Researcher: The target is small ribosomal subunit protein bS6 from the Terrabacteria group.
Target sequence: MRQYELMCILNPDLEESRIDEIVNRFQEIVRNNGGEVQGVDKWGKKRLAYPIKRFHDGYYVVMNFTGNNELLKELDRIAKITEENLRHIIVRRD
Starting nanobody: QVQLQESGGGLVQAGGSLRLSCVASGRISSANIMVWFRQAPGKERKFVAAIQREQLFYAESVKGRFTISRDNAKNTVHLQMNSLKPEDTAVYYCHSGKIGSDEEYWGKGTQVTVSS

Co-folded model of the target and the binder:
Amino acid sequence: MRQYELMCILNPDLEESRIDEIVNRFQEIVRNNGGEVQGVDKWGKKRLAYPIKRFHDGYYVVMNFTGNNELLKELDRIAKITEENLRHIIVRRD
Amino acid sequence: QVQLQESGGGLVQAGGSLRLSCVASGRISSANIMVWFRQAPGKERKFVAAIQREQLFYAESVKGRFTISRDNAKNTVHLQMNSLKPEDTAVYYCHSGKIGSDEEYWGKGTQVTVSS
């Protein structure tokens, strides 16, 4: 198990309840695949340095977690098919 | 087997600029995530910036001041650091990884010191 950070930029026009649903789904993926969520930071709506899919703002979420390669593959797969997720990256912290 | 080597660090006055380079000894796909981290003395290693293909990510503390770029022809990633502050003083590490692969590489780091 290694330490990772998921950084997402979500659709800035989402209601808070939908943001919570998406974030909870990512957390469940971590837990259901043998990982541990170490923290979630909602940075909130921020102006983008350049537009993504015509959005000039994005809702930033950062999740720190432990996991393995199989967990990363599943998290990445789900993040890619999440319509409201404009952009994401998973990086190793340790 | 790929090795990463950072360069371009040094001592600079606040408000100055530095350009860091991370050269890979072998070819790295543009699909690999290239990341800059930094670590100040006695602190945790912190994310600075990342690039994957054309997607760019920045830590809030460096946004607007730092620019990450990639030169695939030279297997090199750059970090242009402008408007440097004493808080930017750290060892800067280059990292390369790909989701779903055991292929991960770390550089040895390059020291950046910003004096007031």
None of the binders discussed here has been made or tested; the structures are computed and every effect on binding is a prediction.

Researcher: The starting design is the reference for now. Would you expect I99H to loosen this binder's hold on the target?

Modeller: Yes, it is predicted to loosen it, by a plain margin, so the reference stays as it is. Residue numbers simply count along each chain, and position 99 lies in the nanobody's CDR3 loop. The change swaps a greasy, branched side chain for a polar ring. Neither version is placed reliably enough for its contacts to be read, so the model offers no structural reason for the drop.

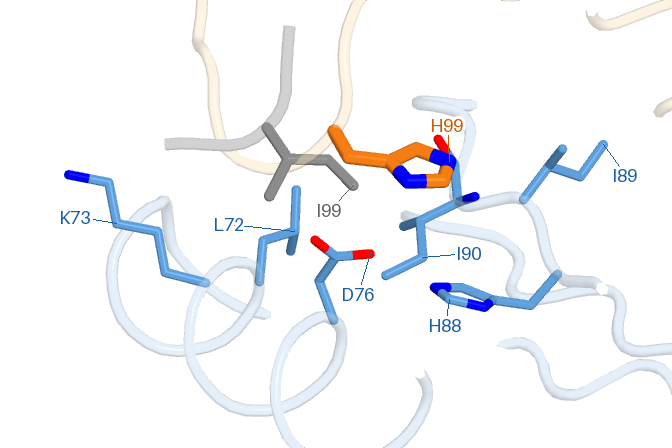
I99H in CDR3, with the target's Leu72, Lys73, Asp76, His88, Ile89 and Ile90; the old side chain is gray, the new one orange and the target's residues blue. Here and below, any dashes link polar atoms that lie close in one sampled model; the text follows the consensus of the predictions, so the two can differ.

Researcher: The next candidate keeps position 99 greasy and adds a second change, in CDR1. What does I33F together with I99L do to the binder's affinity for the target?

Modeller: It lowers it, according to the prediction, and again plainly. The reference is kept. Both changes trade one hydrophobic side chain for another, so shape and size alter more than polarity does. Neither residue has a dependable position before or after, so the contacts don't explain the result, and the two changes can't be told apart.

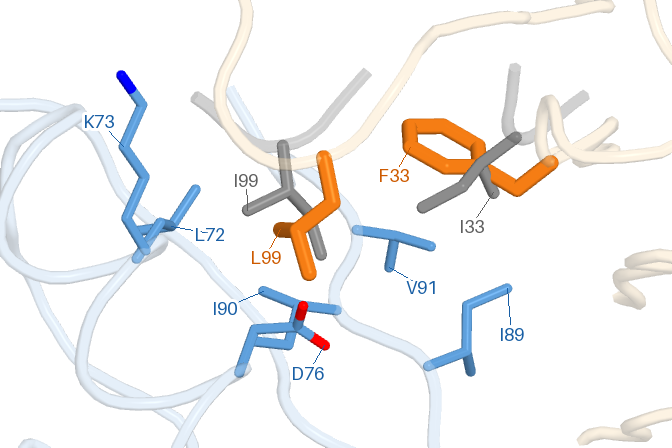
I33F and I99L, with the target's Leu72, Lys73, Asp76, Ile89, Ile90 and Val91.

Researcher: Now further along CDR3, still on the starting design. Rate E104Y as positive, negative, or null for affinity.

Modeller: Positive, most likely, and plainly so; this candidate becomes the reference. Glu104 has no readable position in the starting design, whereas Tyr104 is modelled lying against the target's Arg92. A plausible reason is that a broad aromatic ring gives the arginine side chain a surface to rest on. With Tyr104 in place, the rest of CDR3 can be read too: the binder's Ile99 sits against the target's Leu72, Asp76 and Ile90.

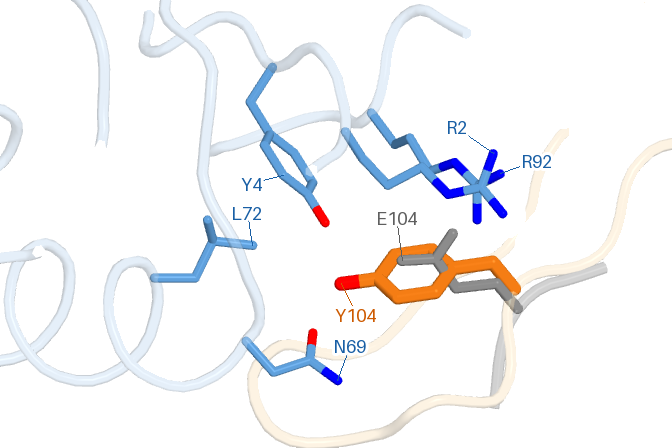
E104Y in CDR3, with the target's Arg2, Tyr4, Asn69, Leu72 and Arg92.

Researcher: With Tyr104 present, take I99H plus S101E. Is that pair a neutral change as far as binding goes?

Modeller: No, it's detrimental, with a large predicted drop, and the reference stands. In the reference, Ile99 rests on Leu72, Asp76 and Ile90 of the target, while Ser101 makes only slight contact with Asn69. In the candidate, neither His99 nor Glu101 has a trustworthy position. Losing the greasy contact at 99 may contribute, but this pair alone can't divide the blame.

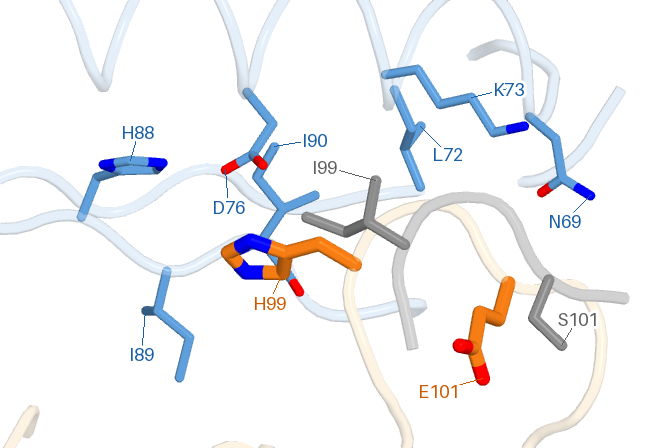
I99H and S101E, with the target's Asn69, Leu72, Lys73, Asp76, His88, Ile89 and Ile90.

Researcher: Leave CDR3 alone, then. Would V35M with Y58V likely compromise the hold of the binder on the target?

Modeller: Yes, likely compromising it, by a plain predicted margin, so the reference is unchanged. Val35, in CDR1, packs against the target's Val91. Tyr58, in CDR2, just grazes the target's Ala49. Neither replacement can be placed with confidence. One possibility is that the longer methionine fits less well beside Val91, though the change at 58 came with it and could matter as well.

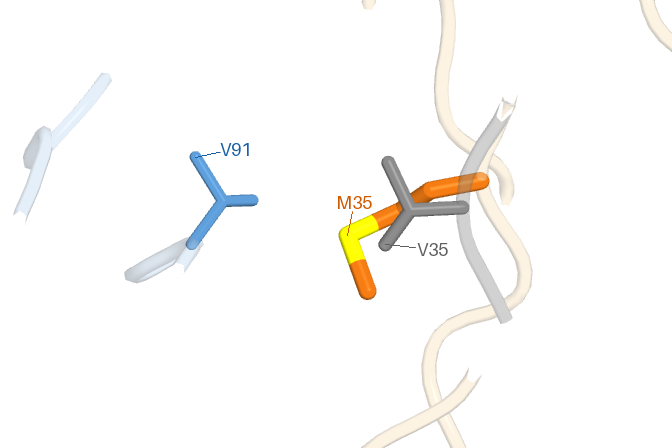
V35M in CDR1, with the target's Val91.

Researcher: Position 99 again, on its own this time. Assume I99H were introduced into the current reference. Is binding to the target predicted to drop?

Modeller: Yes, predicted to drop, and by a large margin; the reference holds. Here nothing else changes, so the loss belongs to histidine at 99. Ile99 has its contacts with the target's Leu72, Asp76 and Ile90, and His99 has no position that can be relied on. The likely reason is that a polar ring is a poor substitute for a greasy side chain when the rest of the loop stays the same.

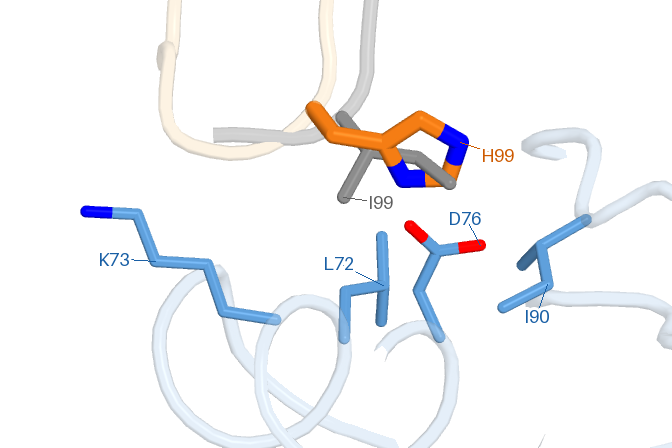
I99H in CDR3, with the target's Leu72, Lys73, Asp76 and Ile90.

Researcher: Would you expect I99H, now paired with G100E, to loosen this binder's hold on the target?

Modeller: No, it tightens it in the prediction, by a large margin, and the pair goes into the reference. His99 now has a clear place: its backbone hydrogen-bonds to the target's Asn69, its side chain packs on Leu72, and that side chain also hydrogen-bonds to the backbone of Ile90. Position 100 only brushes the target's Lys73, as glycine and as glutamate alike.

Elsewhere in the binder, Phe47 now packs on the target's Val91, Glu60 on Trp43, and Asp102 forms a salt bridge with Arg2. Since I99H alone does badly, histidine seems to depend on its new neighbour. Glutamate's negative charge near Lys73 may help, but G100E by itself is untested.

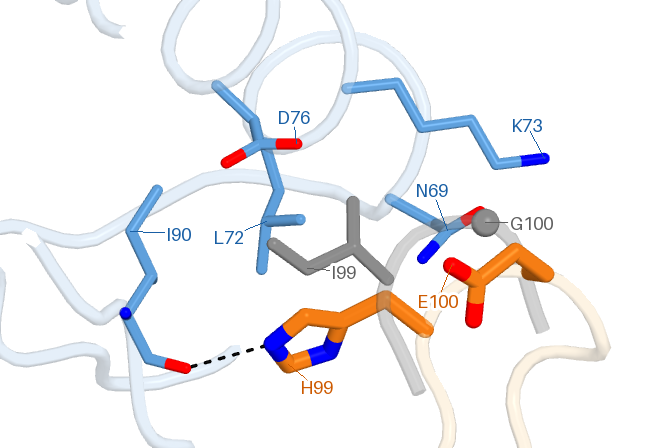
I99H and G100E, with the target's Asn69, Leu72, Lys73, Asp76 and Ile90.

Researcher: Over to CDR2, building on that pair. What does R53E with F57W do to the binder's affinity for the target?

Modeller: It is predicted to raise it, plainly, and both changes are carried forward in the reference. Phe57 already packs on the target's Met7, Arg87, His88 and Ile89; Trp57 keeps all four and adds Ile9. Position 53 has no steady contact with the target in either form. Glu100 also gains a hydrogen bond from its backbone to Lys73. Tryptophan's larger aromatic surface is a reasonable explanation, but the two changes were made together, so R53E can't be ruled out as a contributor.

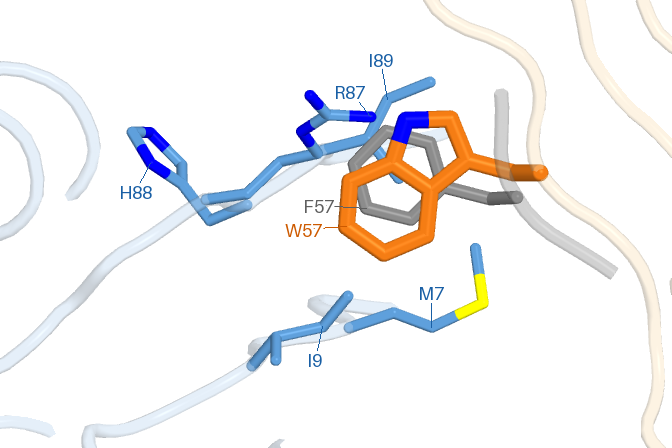
F57W in CDR2, with the target's Met7, Ile9, Arg87, His88 and Ile89.

Researcher: Back to the tyrosine in CDR3. Rate Y104T as positive, negative, or null for affinity.

Modeller: Negative, most likely, with a large expected loss, so the reference keeps Tyr104. Thr104 still touches the target's Arg92, as the tyrosine does, but the surroundings shift. His99 gives up its backbone hydrogen bond to Asn69 and its packing on Leu72, and lies on Asp76 and Ile89 instead. The binder's Trp106 loses its hydrogen bond to the backbone of Asp94, while Phe37 picks up Val91. Threonine is probably too small to do the tyrosine's job.

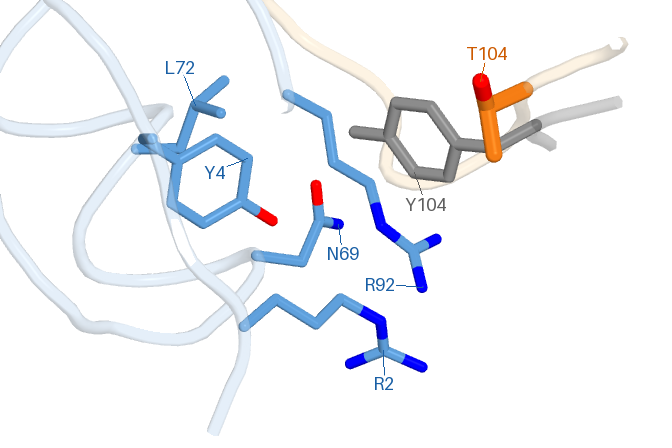
Y104T in CDR3, with the target's Arg2, Tyr4, Asn69, Leu72 and Arg92.

Researcher: Is H95D plus H99A a neutral change as far as binding goes?

Modeller: No, it's detrimental, and the predicted fall is large; the reference is retained. His95, in CDR3, makes only marginal contact with the target's Arg92. His99 does far more, through its links to Asn69, Leu72 and Ile90. Neither Asp95 nor Ala99 is placed reliably. Alanine is small and can't form a side-chain hydrogen bond, which probably hurts at 99, though H95D may share the blame.

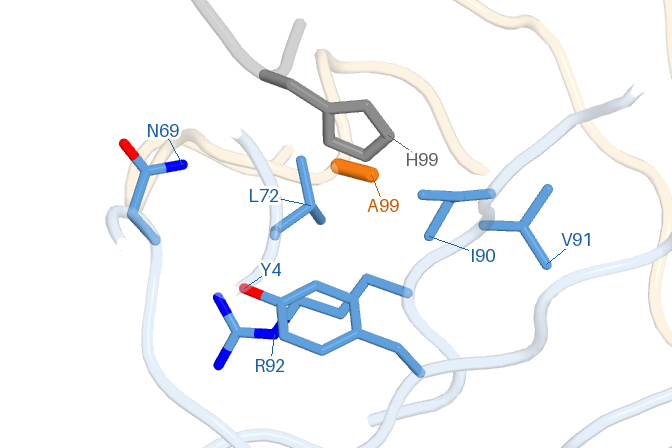
H99A, laid onto the earlier design's pose, with the target's Tyr4, Asn69, Leu72, Ile90, Val91 and Arg92.

Researcher: Would W57F combined with Y104D likely compromise the hold of the binder on the target?

Modeller: Yes, likely compromising it, and heavily, so the reference remains. Trp57 covers the target's Met7, Ile9, Arg87, His88 and Ile89, and Tyr104 covers Arg92. Phe57 and Asp104 have no dependable positions. The candidate gives up aromatic surface at both sites, and aspartate's charge apparently doesn't make up for it beside Arg92. How much each change costs can't be separated.

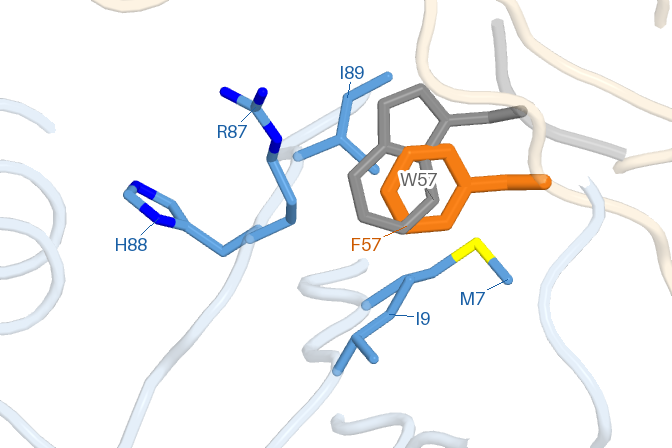
W57F in CDR2, with the target's Met7, Ile9, Arg87, His88 and Ile89.

Researcher: Assume Y104V were introduced. Is binding to the target predicted to drop?

Modeller: Yes, predicted to drop, by a large margin, and the reference stays put. Val104 still packs on the target's Arg92, so that contact can't be the whole story. His99 loses its backbone hydrogen bond to Asn69 and its packing on Leu72, and the binder's Lys63 loses its hydrogen bond to the backbone of Arg47.

There are new contacts as well: His95 hydrogen-bonds to the backbone of Arg92, and His99 hydrogen-bonds to Asp76 and packs on Ile90. They don't appear to compensate. As with threonine, the side chain is likely too small.

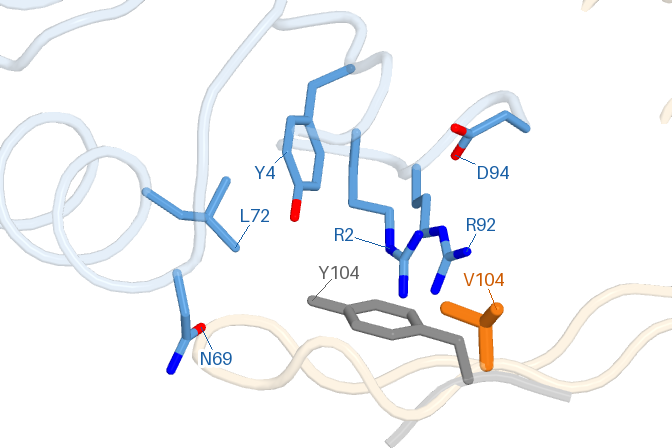
Y104V in CDR3, with the target's Arg2, Tyr4, Asn69, Leu72, Arg92 and Asp94.

Researcher: Would you expect W57F with E100G to loosen this binder's hold on the target?

Modeller: Yes, it loosens considerably in the prediction, and the reference is not replaced. The candidate restores two residues of the starting design. Trp57 has its broad contact with Met7, Ile9, Arg87, His88 and Ile89, and Glu100 has a backbone hydrogen bond to the target's Lys73; neither replacement can be located with confidence. Less aromatic surface at 57 and a lost negative charge at 100 could both play a part.

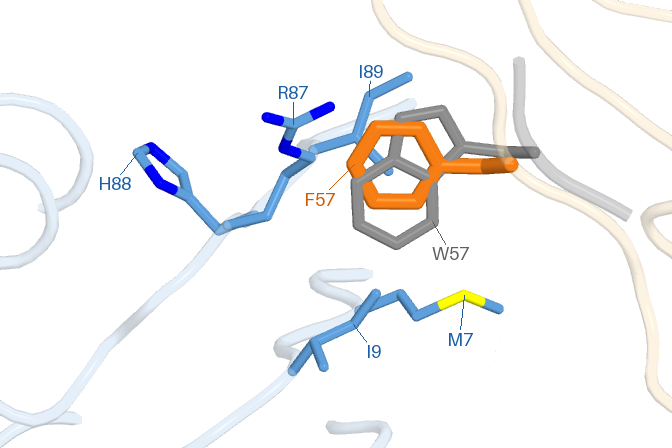
W57F in CDR2, with the target's Met7, Ile9, Arg87, His88 and Ile89.

Researcher: What does Q55M with W57I do to the binder's affinity for the target?

Modeller: It lowers it sharply, by prediction, so the reference carries on. Both positions are in CDR2. Gln55 packs on the target's Arg87, which Trp57 also touches along with Met7, Ile9, His88 and Ile89. Met55 and Ile57 have no clear placement. Isoleucine is greasy but lacks an aromatic ring, which may be why it can't stand in for tryptophan; the cost of Q55M remains unknown.

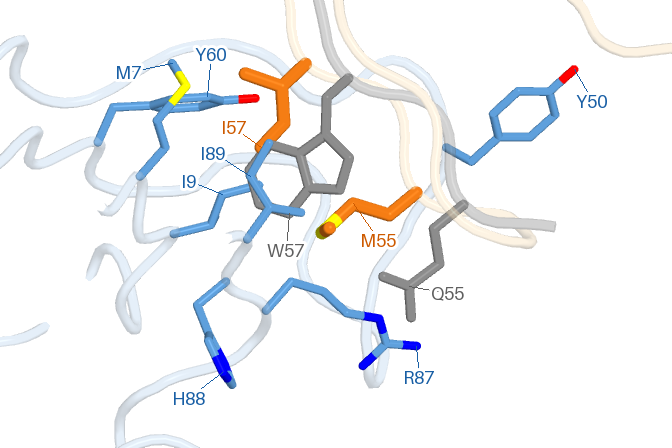
Q55M and W57I, with the target's Met7, Ile9, Tyr50, Tyr60, Arg87, His88 and Ile89.

Researcher: Rate H99V with E100G as positive, negative, or null for affinity.

Modeller: Negative, most likely, and strongly so; the reference is kept. Val99 packs on the target's Leu72 and Asp76 but loses histidine's hydrogen bonds to Asn69 and Ile90. Gly100 only skims Asn69, Leu72 and Lys73. Nearby, Asp102 swaps its salt bridge with Arg2 and its packing on Asn69 for a hydrogen bond to Asn69. Trp106 leaves Arg93, and Phe37 gains Val91. Valine can't hydrogen-bond through its side chain, a probable part of the loss, but the pair isn't resolved further.

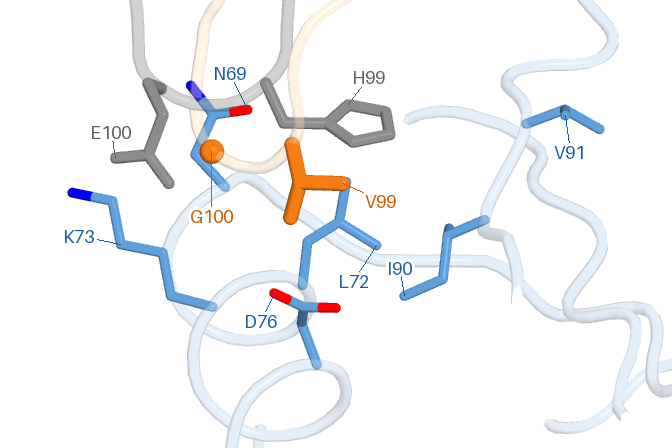
H99V and E100G, with the target's Asn69, Leu72, Lys73, Asp76, Ile90 and Val91.

Researcher: Is E100N with D102G a neutral change as far as binding goes?

Modeller: No, it's detrimental, with a large drop expected, and the reference is unaltered. Asn100 merely touches the target's Lys73, without the backbone hydrogen bond. Gly102 loses the salt bridge with Arg2 and keeps only a faint contact with Asn69. His99 also loses its backbone bond to Asn69, and Lys63 its bond to the backbone of Arg47.

Phe37 gains Val91 and Glu60 gains a salt bridge with Lys46, evidently not enough to offset the rest. Removing two negative charges facing a lysine and an arginine is a sensible explanation, without saying which counts more.

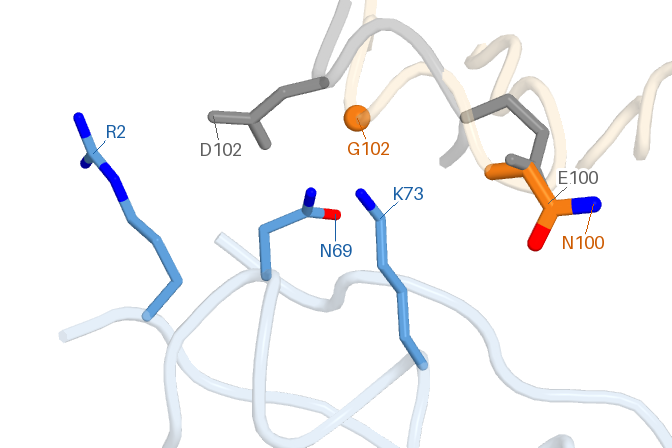
E100N and D102G, with the target's Arg2, Asn69 and Lys73.

Researcher: Would I33E plus Y104E likely compromise the hold of the binder on the target?

Modeller: Yes, likely compromising it, by a large margin, so the reference is untouched. Ile33 lightly touches the target's Ile89, Ile90 and Val91, and Tyr104 packs on Arg92. Neither glutamate has a reliable position. Glu33 would put a charge beside greasy residues, a likely penalty, while Glu104 returns to the starting residue and gives up the ring. The two effects remain entangled.

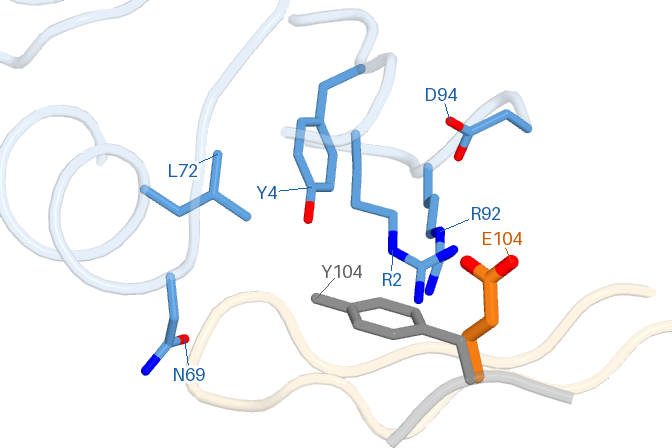
Y104E in CDR3, with the target's Arg2, Tyr4, Asn69, Leu72, Arg92 and Asp94.

Researcher: Assume Y104F were introduced, removing just the hydroxyl. Is binding to the target predicted to drop?

Modeller: Yes, predicted to drop, and by a large margin despite the small edit; Tyr104 stays in the reference. Phe104 has no dependable position, while Tyr104 packs on Arg92. The ring alone therefore seems insufficient, and the polar hydroxyl may matter. The contacts show no hydrogen bond from it, so they don't explain why.

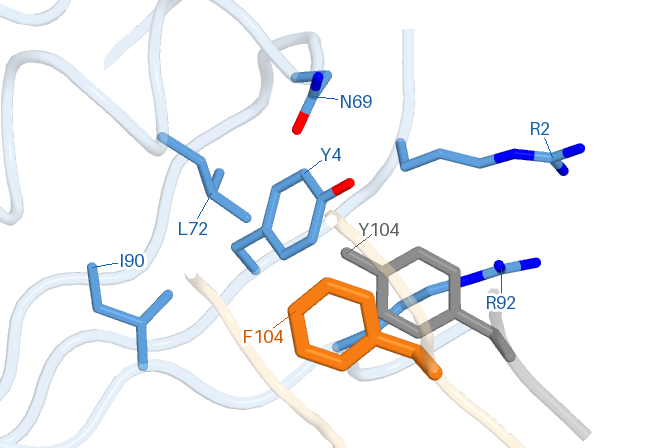
Y104F in CDR3, with the target's Arg2, Tyr4, Asn69, Leu72, Ile90 and Arg92.

Researcher: Would you expect Y104L to loosen this binder's hold on the target?

Modeller: Yes, it is expected to loosen greatly, and the reference is not displaced. Leu104 can't be placed with confidence, so the contact with the target's Arg92 can't be confirmed. Leucine is greasy but has neither ring nor hydroxyl, which probably leaves it a poor match.

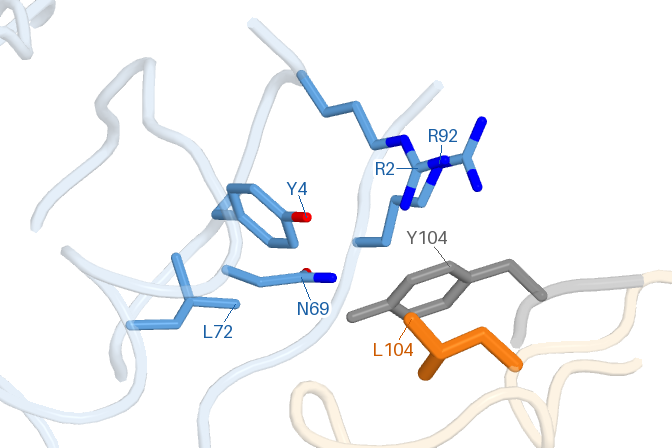
Y104L in CDR3, with the target's Arg2, Tyr4, Asn69, Leu72 and Arg92.

Researcher: Which design is the overall best?

Modeller: The reference that came out of R53E with F57W. It carries five changes from the start: R53E, F57W, I99H, G100E and E104Y. Its interface is modelled with confidence, and its predicted binding is far better than the starting design's.
Best design: QVQLQESGGGLVQAGGSLRLSCVASGRISSANIMVWFRQAPGKERKFVAAIQEEQLWYAESVKGRFTISRDNAKNTVHLQMNSLKPEDTAVYYCHSGKHESDEYYWGKGTQVTVSS

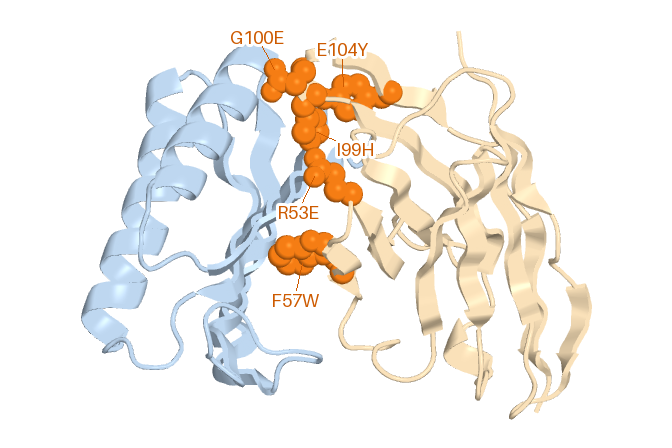
The whole complex, with the target in pale blue, the binder in pale orange and the side chains that differ from the start as orange spheres.

Researcher: What does this target want from a binder?

Modeller: The predictions favor three anchor regions. At 104, they favor tyrosine specifically: Thr, Val, Phe and Leu each cost a great deal on their own, and Asp and Glu did badly in pairs. Resting on Arg92 isn't enough, since Thr and Val still do that.

At 57, a large aromatic side chain suits the patch formed by the target's Met7, Ile9, Arg87, His88 and Ile89. Tryptophan is favored over phenylalanine, though every test there came with a second change.

At 99 and 100, the neighbours need to be considered together. Histidine at 99 is favored with glutamate at 100, but not with glycine there. With that pair in place, His99 reaches Asn69, Leu72 and Ile90, while Glu100 lies by Lys73. Asp102 adds a negative charge opposite Arg2, probably useful, though it was only removed alongside Glu100.

Around these, Val35 and Phe47 offer greasy contact to Val91, Gln55 packs on Arg87, Lys63 bonds to the backbone of Arg47, and Trp106 meets Arg93 and Asp94. These supports are largely untested, so keeping them is the cautious choice.

What to avoid, on these predictions, is shrinking the aromatic residues at 57 and 104, stripping the negative charges that face the target's Lys73 and Arg2, or changing 99 without regard to 100. Placing a charge at 33, near Ile89, Ile90 and Val91, also looks unwise, though that was only seen together with the loss of Tyr104.